The target is a Cupin type-2 domain-containing protein from Streptomycetaceae.

Target sequence: MSVVNLFRAAAALPDAWSSRPLGEVGTACVKVLRMDELPVEEEAHGTSEVLIVLDGRLELSVEDAEVTVGPGEMYVVKAGVRHAVRPGSRGTLVIVEVPEGSGGDGPLAADGLQGAGPPAPSPADQALQGTGHSG

Starting binder: NEELKRELRKLFLLFMAYLLERMMKELNRELKKAGFSPSEIREFKRAFRREFRKYYREKKRELEKALAQ

Predicted starting complex, target first:
């Protein structure tokens, strides 16, 4: 086992909002990614996820309320709660989540279940499905 | 002038974010109309987002160059 520097790991990723798995604790997977200022489409997950900001900021919309998560802060998105990334994020984000079945490769591991008709037509599932493994 | 540069960067981001959102919405609609499966649509959208981010970085560099004079 080697010590992972999260800032360097995120900076080395070729694309923003593309997560790198770091390890598992039980069924939970820990991932890191680099944020950029472009938005990420609304989604909701079948399991809760923890969002931890190491530097910069994460601009969230959670059920239409604006939430900003700053350095050294975390936010828990509970299962079933609609959320999106608003423009203006930057920095390093760590995600802890239990992977759902295969569906999405988003930065937040969403899948394509958004076709169930969310009240606000989210930008679909693609933004939070990101390019995790494919780039 | 620094305030102006900051406002121009903000406007650029908001425009690019709007453009991305509009294009993704239209892409999704057209792919559904064409009969692609949900997994195929996710792959197309992922590829589109990757290309849009390249486009965004390129235009952002052009903006920063113009602001630096």
């Amino acid at each position: 086992m080697s010590v992972v520097n999260l800032f360097r790991a995120a900076a080395a990723l070729p694309d923003a909002w593309s997560s790198r798995p770091l390890g598992e604790v039980g069924t939970a997977c820990v991932k890191v990614l680099r944020m950029d200022e472009l938005p990420v489409e609304e989604e909701a997950h079948g399991t809760s996820e923890v969002l931890i900001v190491l530097d910069g900021r994460l601009e969230l919309s959670v059920e239409d309320a604006e939430v900003t998560v700053g350095p050294g802060e975390m936010y828990v998105v509970k299962a079933g709660v609609r959320h999106a990334v608003r423009p203006g994020s930057r920095g390093t984000l760590v995600i802890v989540e239990v992977p759902e079945g295969s569906g999405g490769d988003g930065p937040l591991a969403a899948d394509g279940l958004q076709g169930a008709g969310p009240p606000a037509p989210s930008p679909a599932d693609q933004a939070l499905q990101g390019t995790g493994h494919s780039g | 002038n620094e305030e102006l540069k900051r406002e121009l960067r903000k406007l650029f981001l908001l425009f690019m974010a709007y453009l991305l959102e509009r294009m993704m919405k239209e892409l999704n609609r057209e792919l559904k109309k064409a009969g692609f499966s949900p997994s195929e649509i996710r792959e197309f959208k992922r590829a589109f987002r990757r290309e849009f981010r390249k486009y965004y970085r390129e235009k952002k560099r052009e903006l920063e160059k113009a602001l630096a004079q």

Every structure and change in binding described here is a prediction, not a measurement.

## Round 1

Q: What follows from changing the binder's Leu13 to Lys, Lys45 to Met and Phe52 to Ile?

A: The design ranks worse. Met45 settles against target Glu41, but position 13 loses target Pro87 and position 52 loses target Leu38. Giving up this nonpolar packing probably outweighs the gain.

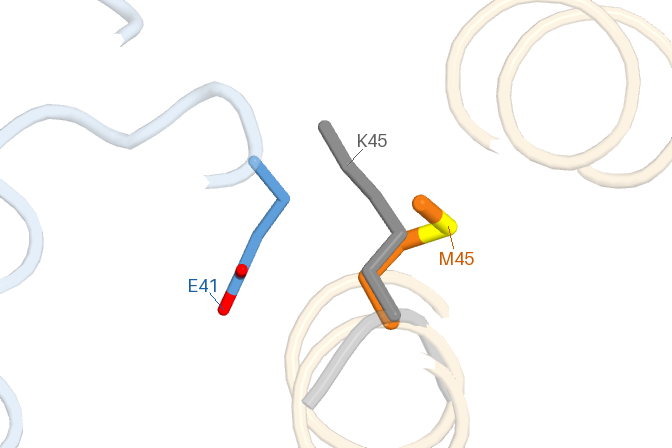
Lys45 to Met beside target Glu41, with the old side chain gray, the new one orange and the target blue. Each close-up shows one of several predicted models, with close polar atoms joined by dashes; the text goes by what most predictions agree on, which may be fewer bonds.

## Round 2

Q: How do Ala17 to Arg and Arg42 to Thr fare?

A: They rank far worse, with no reliable placement of the binder. Ala17 sits against target Pro39 and Pro87, where a long, charged arginine probably cannot fit. Arg42 has no lasting contact to lose.

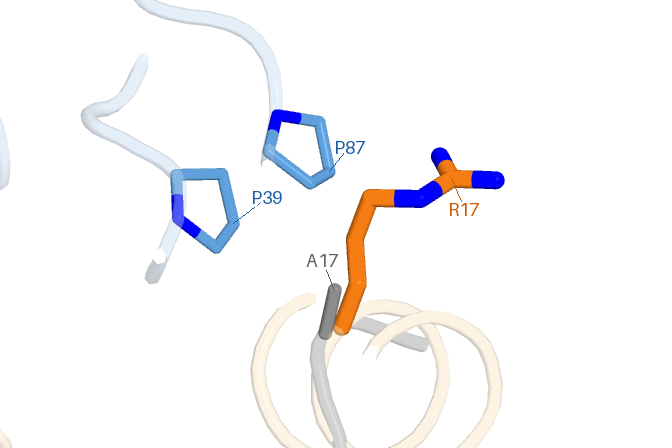
Ala17 to Arg, overlaid on the earlier pose by target Pro39 and Pro87.

## Round 3

Q: What about Met24 to Arg, Arg49 to Tyr and Arg50 to Asn?

A: The ranking hardly moves, so the starting design stays. Arg24 forms a salt bridge with target Glu41, and position 49 trades target Ala127 for Trp17. Charge pairing and aromatic packing look suitable, yet bring no net gain.

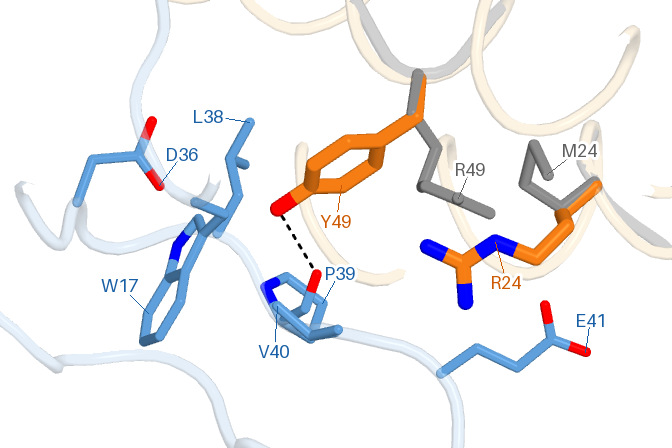
Arg49 to Tyr and Met24 to Arg, with target Trp17 and Glu41.

## Round 4

Q: Where do Leu20 to Ile, Glu21 to His and Phe52 to Leu leave the design?

A: It ranks worse. Ile20 only grazes target Leu38, Leu52 no longer holds it, and His21 finds no regular partner. Covering that target leucine seems to depend on shape as well as hydrophobicity.

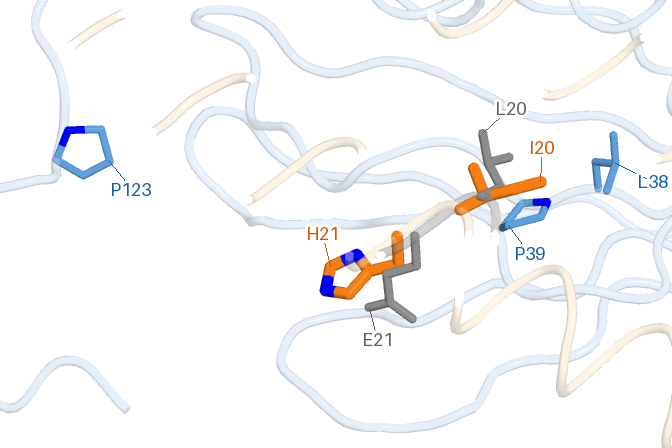
Leu20 to Ile and Glu21 to His, with target Leu38 and Pro39.

## Round 5

Q: What comes of Glu21 to Leu, Arg42 to Lys and Phe48 to Tyr?

A: The design ranks far better and becomes the running best. Unlike the glutamate, Leu21 rests against target Pro39 and Glu41, and the binder shifts so that its Met24 also meets target Glu41. Lys42 and Tyr48 make no lasting contact. Replacing a negative charge with a nonpolar group beside a proline and an acid is the likeliest cause, though no edit is tested alone.

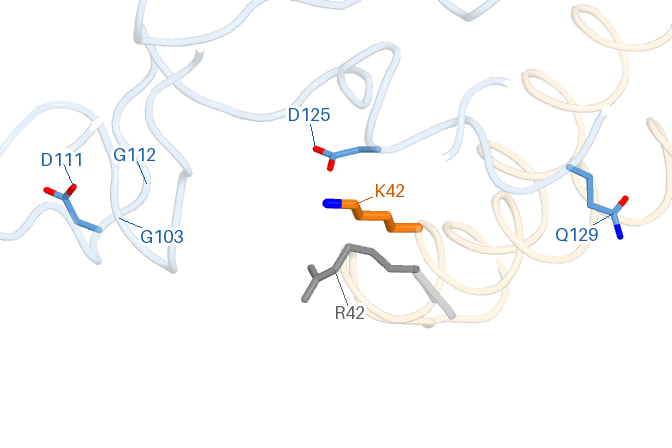
Arg42 to Lys, with target Gly103, Asp111 and Asp125.

## Round 6

Q: How do Glu51 to Lys and Lys54 to Glu compare with the running best?

A: They rank about level and are not kept. Position 51 gains packing against target Pro118 and Pro119 and a hydrogen bond to target Gly117, while Glu54 stays unengaged. That bond joins two backbones, so it needs no lysine charge.

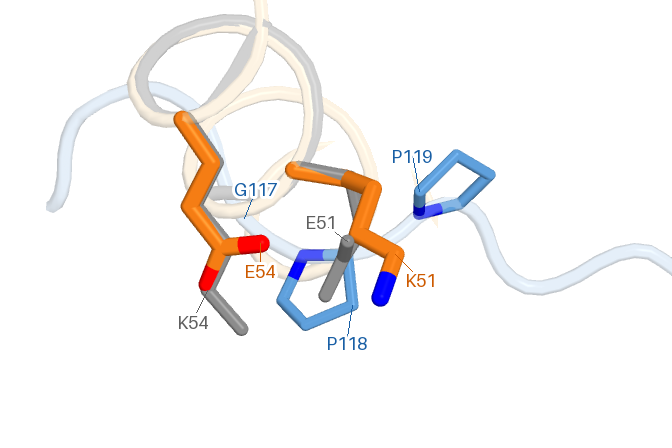
Glu51 to Lys and Lys54 to Glu, with target Gly117, Pro118 and Pro119.

## Round 7

Q: What happens with Ala17 to Met, Met24 to Tyr and Arg50 to Thr?

A: The set is computed to be highly unfavorable, and the pose becomes uncertain. Methionine may crowd target Pro39 and Pro87, although the ring at binder position 24 could also interfere.

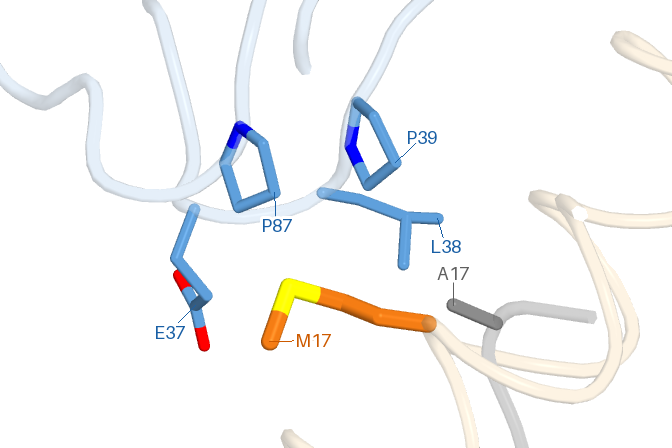
Ala17 to Met, with target Pro39 and Pro87.

## Round 8

Q: And Ala17 to Thr with Arg46 to Met?

A: This pair ranks worse. Thr17 still touches both target prolines, and Met46 adds target Leu113, so the contacts alone do not explain the drop. Threonine's polar, branched side chain may suit this helical site less than alanine does.

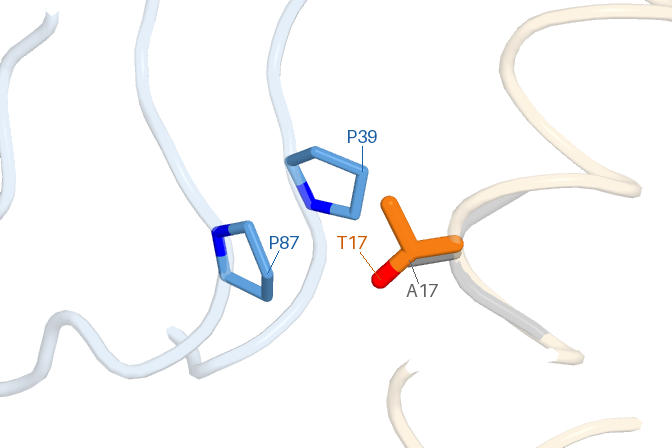
Ala17 to Thr, with target Pro39 and Pro87.

## Round 9

Q: What is the effect of Met24 to Leu and Glu43 to Arg?

A: It is computed to be favorable, and both edits join the running best. Leu24 keeps methionine's contact with target Glu41, while Arg43 just brushes target Leu113. A less flexible side chain at 24 or added positive charge toward an acidic target might help, but the contacts do not settle it.

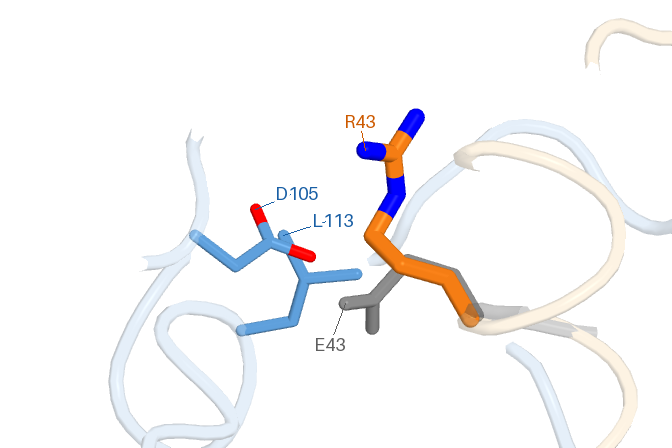
Glu43 to Arg, with target Asp105 and Leu113.

## Round 10

Q: How does the design take Ala17 to Glu, Phe44 to Asn and Arg49 to Thr?

A: It ranks far worse. Glu17 puts a charge against the target's two nonpolar proline rings, plausibly displacing the first helix. Binder Leu13 loses target Pro87, and binder Leu21 and Leu24 lose target Glu41.

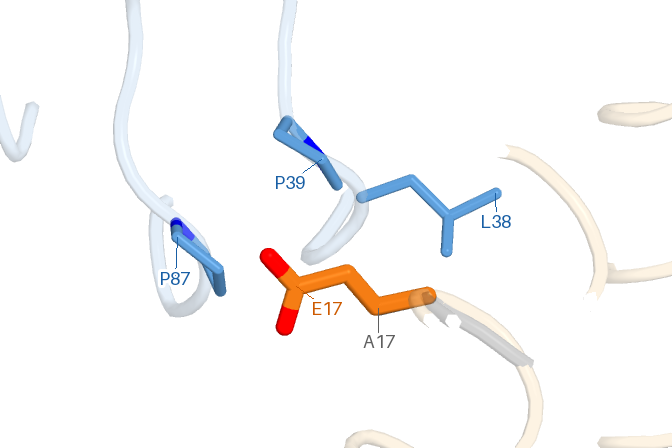
Ala17 to Glu, with target Leu38, Pro39 and Pro87.

## Round 11

Q: What do Lys42 to Arg, Arg46 to Met and Glu51 to Asp do?

A: They are computed to be roughly neutral and are set aside. Arg42 reaches target Asp105 and Met46 meets target Leu113, replacing glancing contacts. This stretch of the target seems to offer little reward.

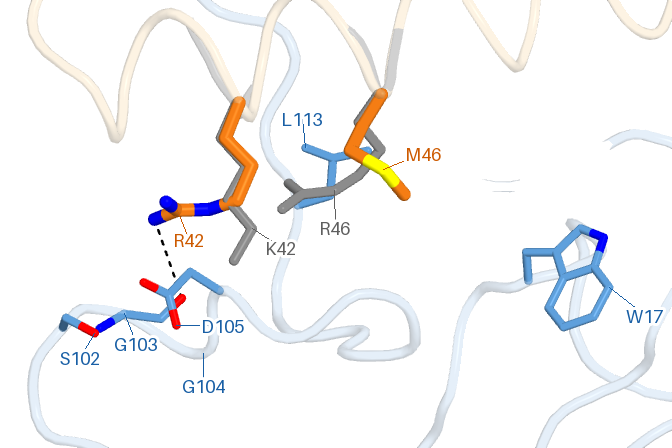
Lys42 to Arg and Arg46 to Met, with target Asp105 and Leu113.

## Round 12

Q: Where do Leu21 to Arg and Arg43 to Val rank?

A: Far worse than the running best. Arg21 only skims target Pro39 and gives up target Glu41, while position 43 loses just a faint contact. This supports the inference that nonpolar packing at 21 matters.

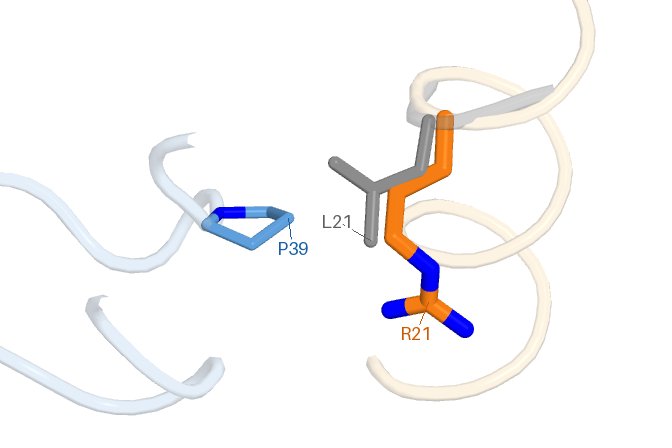
Leu21 to Arg, with target Pro39.

## Round 13

Q: What results from Leu13 to Thr and Arg57 to Trp?

A: The pair is computed to be unfavorable. The shorter Thr13 keeps target Glu37 but loses Pro87, as lysine does in round 1. New contacts from binder Trp57 to target Glu37 and binder Leu14 to target Pro87 apparently cannot compensate.

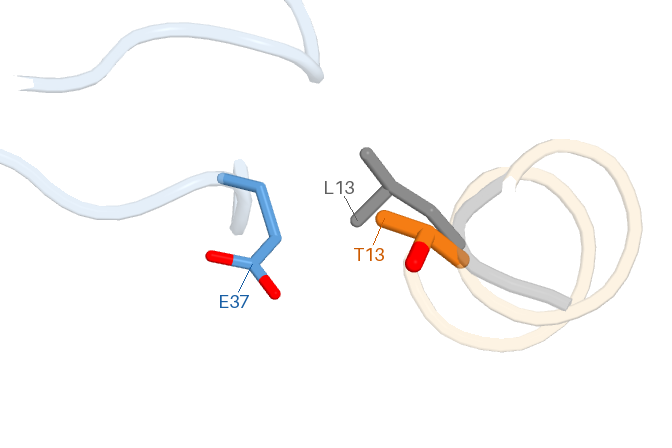
Leu13 to Thr, with target Glu37.

## Round 14

Q: How about Ala17 to Leu, Ser39 to Tyr and Arg49 to Leu?

A: Together they rank far worse. Leu17 holds only target Pro87, which binder Leu13 loses, and binder Leu21 leaves target Pro39 and Glu41. Even nonpolar bulk at 17 appears to pry its neighbors away.

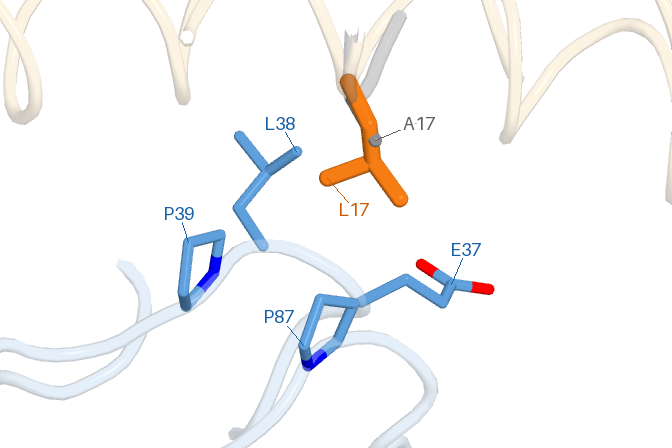
Ala17 to Leu, with target Pro39 and Pro87.

## Round 15

Q: What follows from Ser39 to Gln and Arg53 to Phe?

A: The ranking is essentially unchanged, and neither is kept. Phe53 lies against target Asp36 and Leu38, giving up arginine's salt bridge to target Asp36 and hydrogen bond to the target's Ala16 backbone. Binder Arg49 takes over the salt bridge, which may offset the loss.

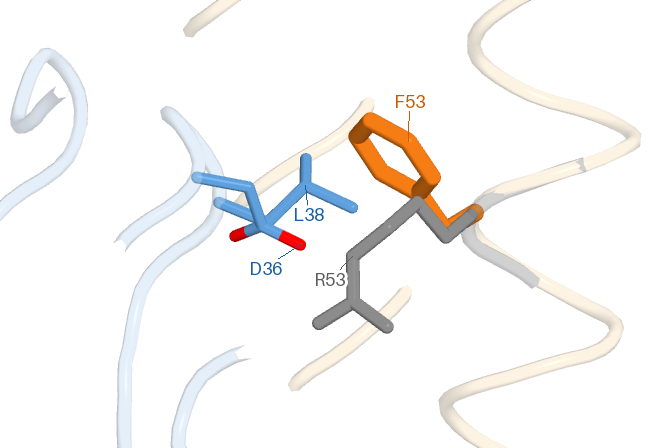
Arg53 to Phe, with target Asp36 and Leu38.

## Round 16

Q: How do Leu13 to Met, Leu24 to Ala and Tyr56 to Ile turn out?

A: They rank far worse and yield no trustworthy pose. Isoleucine cannot supply tyrosine's hydrogen bond to target Glu37, and alanine offers less reach toward target Glu41. With three interface residues changed, the cause cannot be singled out.

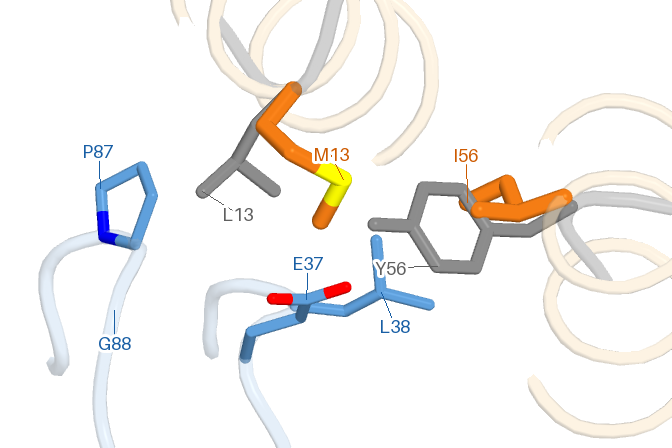
Leu13 to Met and Tyr56 to Ile, overlaid on the earlier pose by target Glu37, Leu38 and Pro87.

## Round 17

Q: What happens with Phe52 to Ser and Tyr56 to His?

A: The change is computed to be strongly unfavorable. Yet His56 retains the hydrogen bond to target Glu37 and the packing against target Glu37 and Leu38, and position 52 still grazes that leucine. The contacts leave this unexplained, though smaller, more polar side chains may bury the target leucine less well.

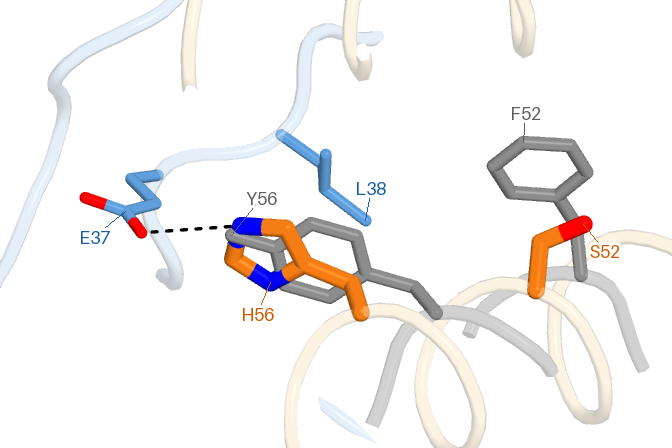
Tyr56 to His and Phe52 to Ser, with target Glu37 and Leu38.

## What the predictions favor

The best design comes from round 9 and ranks far better than the start. It carries Glu21 to Leu, Met24 to Leu, Arg42 to Lys, Glu43 to Arg and Phe48 to Tyr.

Final binder: NEELKRELRKLFLLFMAYLLLRMLKELNRELKKAGFSPSEIKRFKRAYRREFRKYYREKKRELEKALAQ

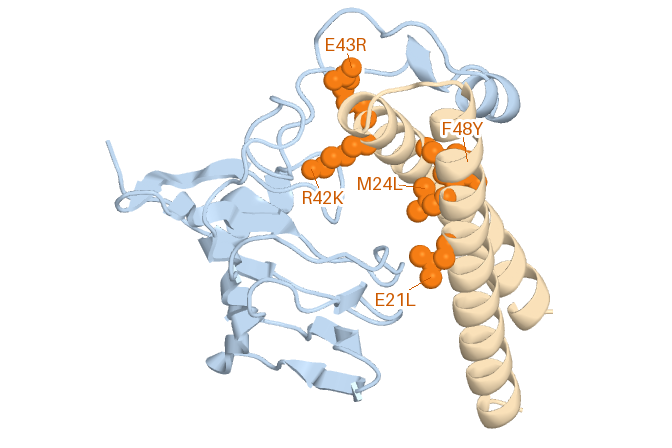
The final complex, with the target pale blue, the binder pale orange and the changed side chains as orange spheres.

The confidently predicted interface centers on the target's Asp36 to Glu41 loop and Pro87. On the binder's first helix, the predictions favor a nonpolar face: Leu13 against target Glu37 and Pro87, a small Ala17 against both prolines, and Leu20, Leu21 and Leu24 over target Pro39 and Glu41.

On the second helix, they favor keeping aromatic Phe52 and Tyr56 near target Leu38. Basic side chains pair with the surrounding acids: binder Lys45, Arg50, Arg53 and Lys60 with target Glu41, Asp111, Asp36 and Glu37, respectively, though positions 50 and 53 appear to tolerate change.

Since the edits come in groups, each preference is an inference. The predictions argue against enlarging binder Ala17, placing a charge at 21, replacing Leu13 or shrinking the aromatics at 52 and 56. They show little return from extra contacts with the target's Asp105 to Pro119 stretch.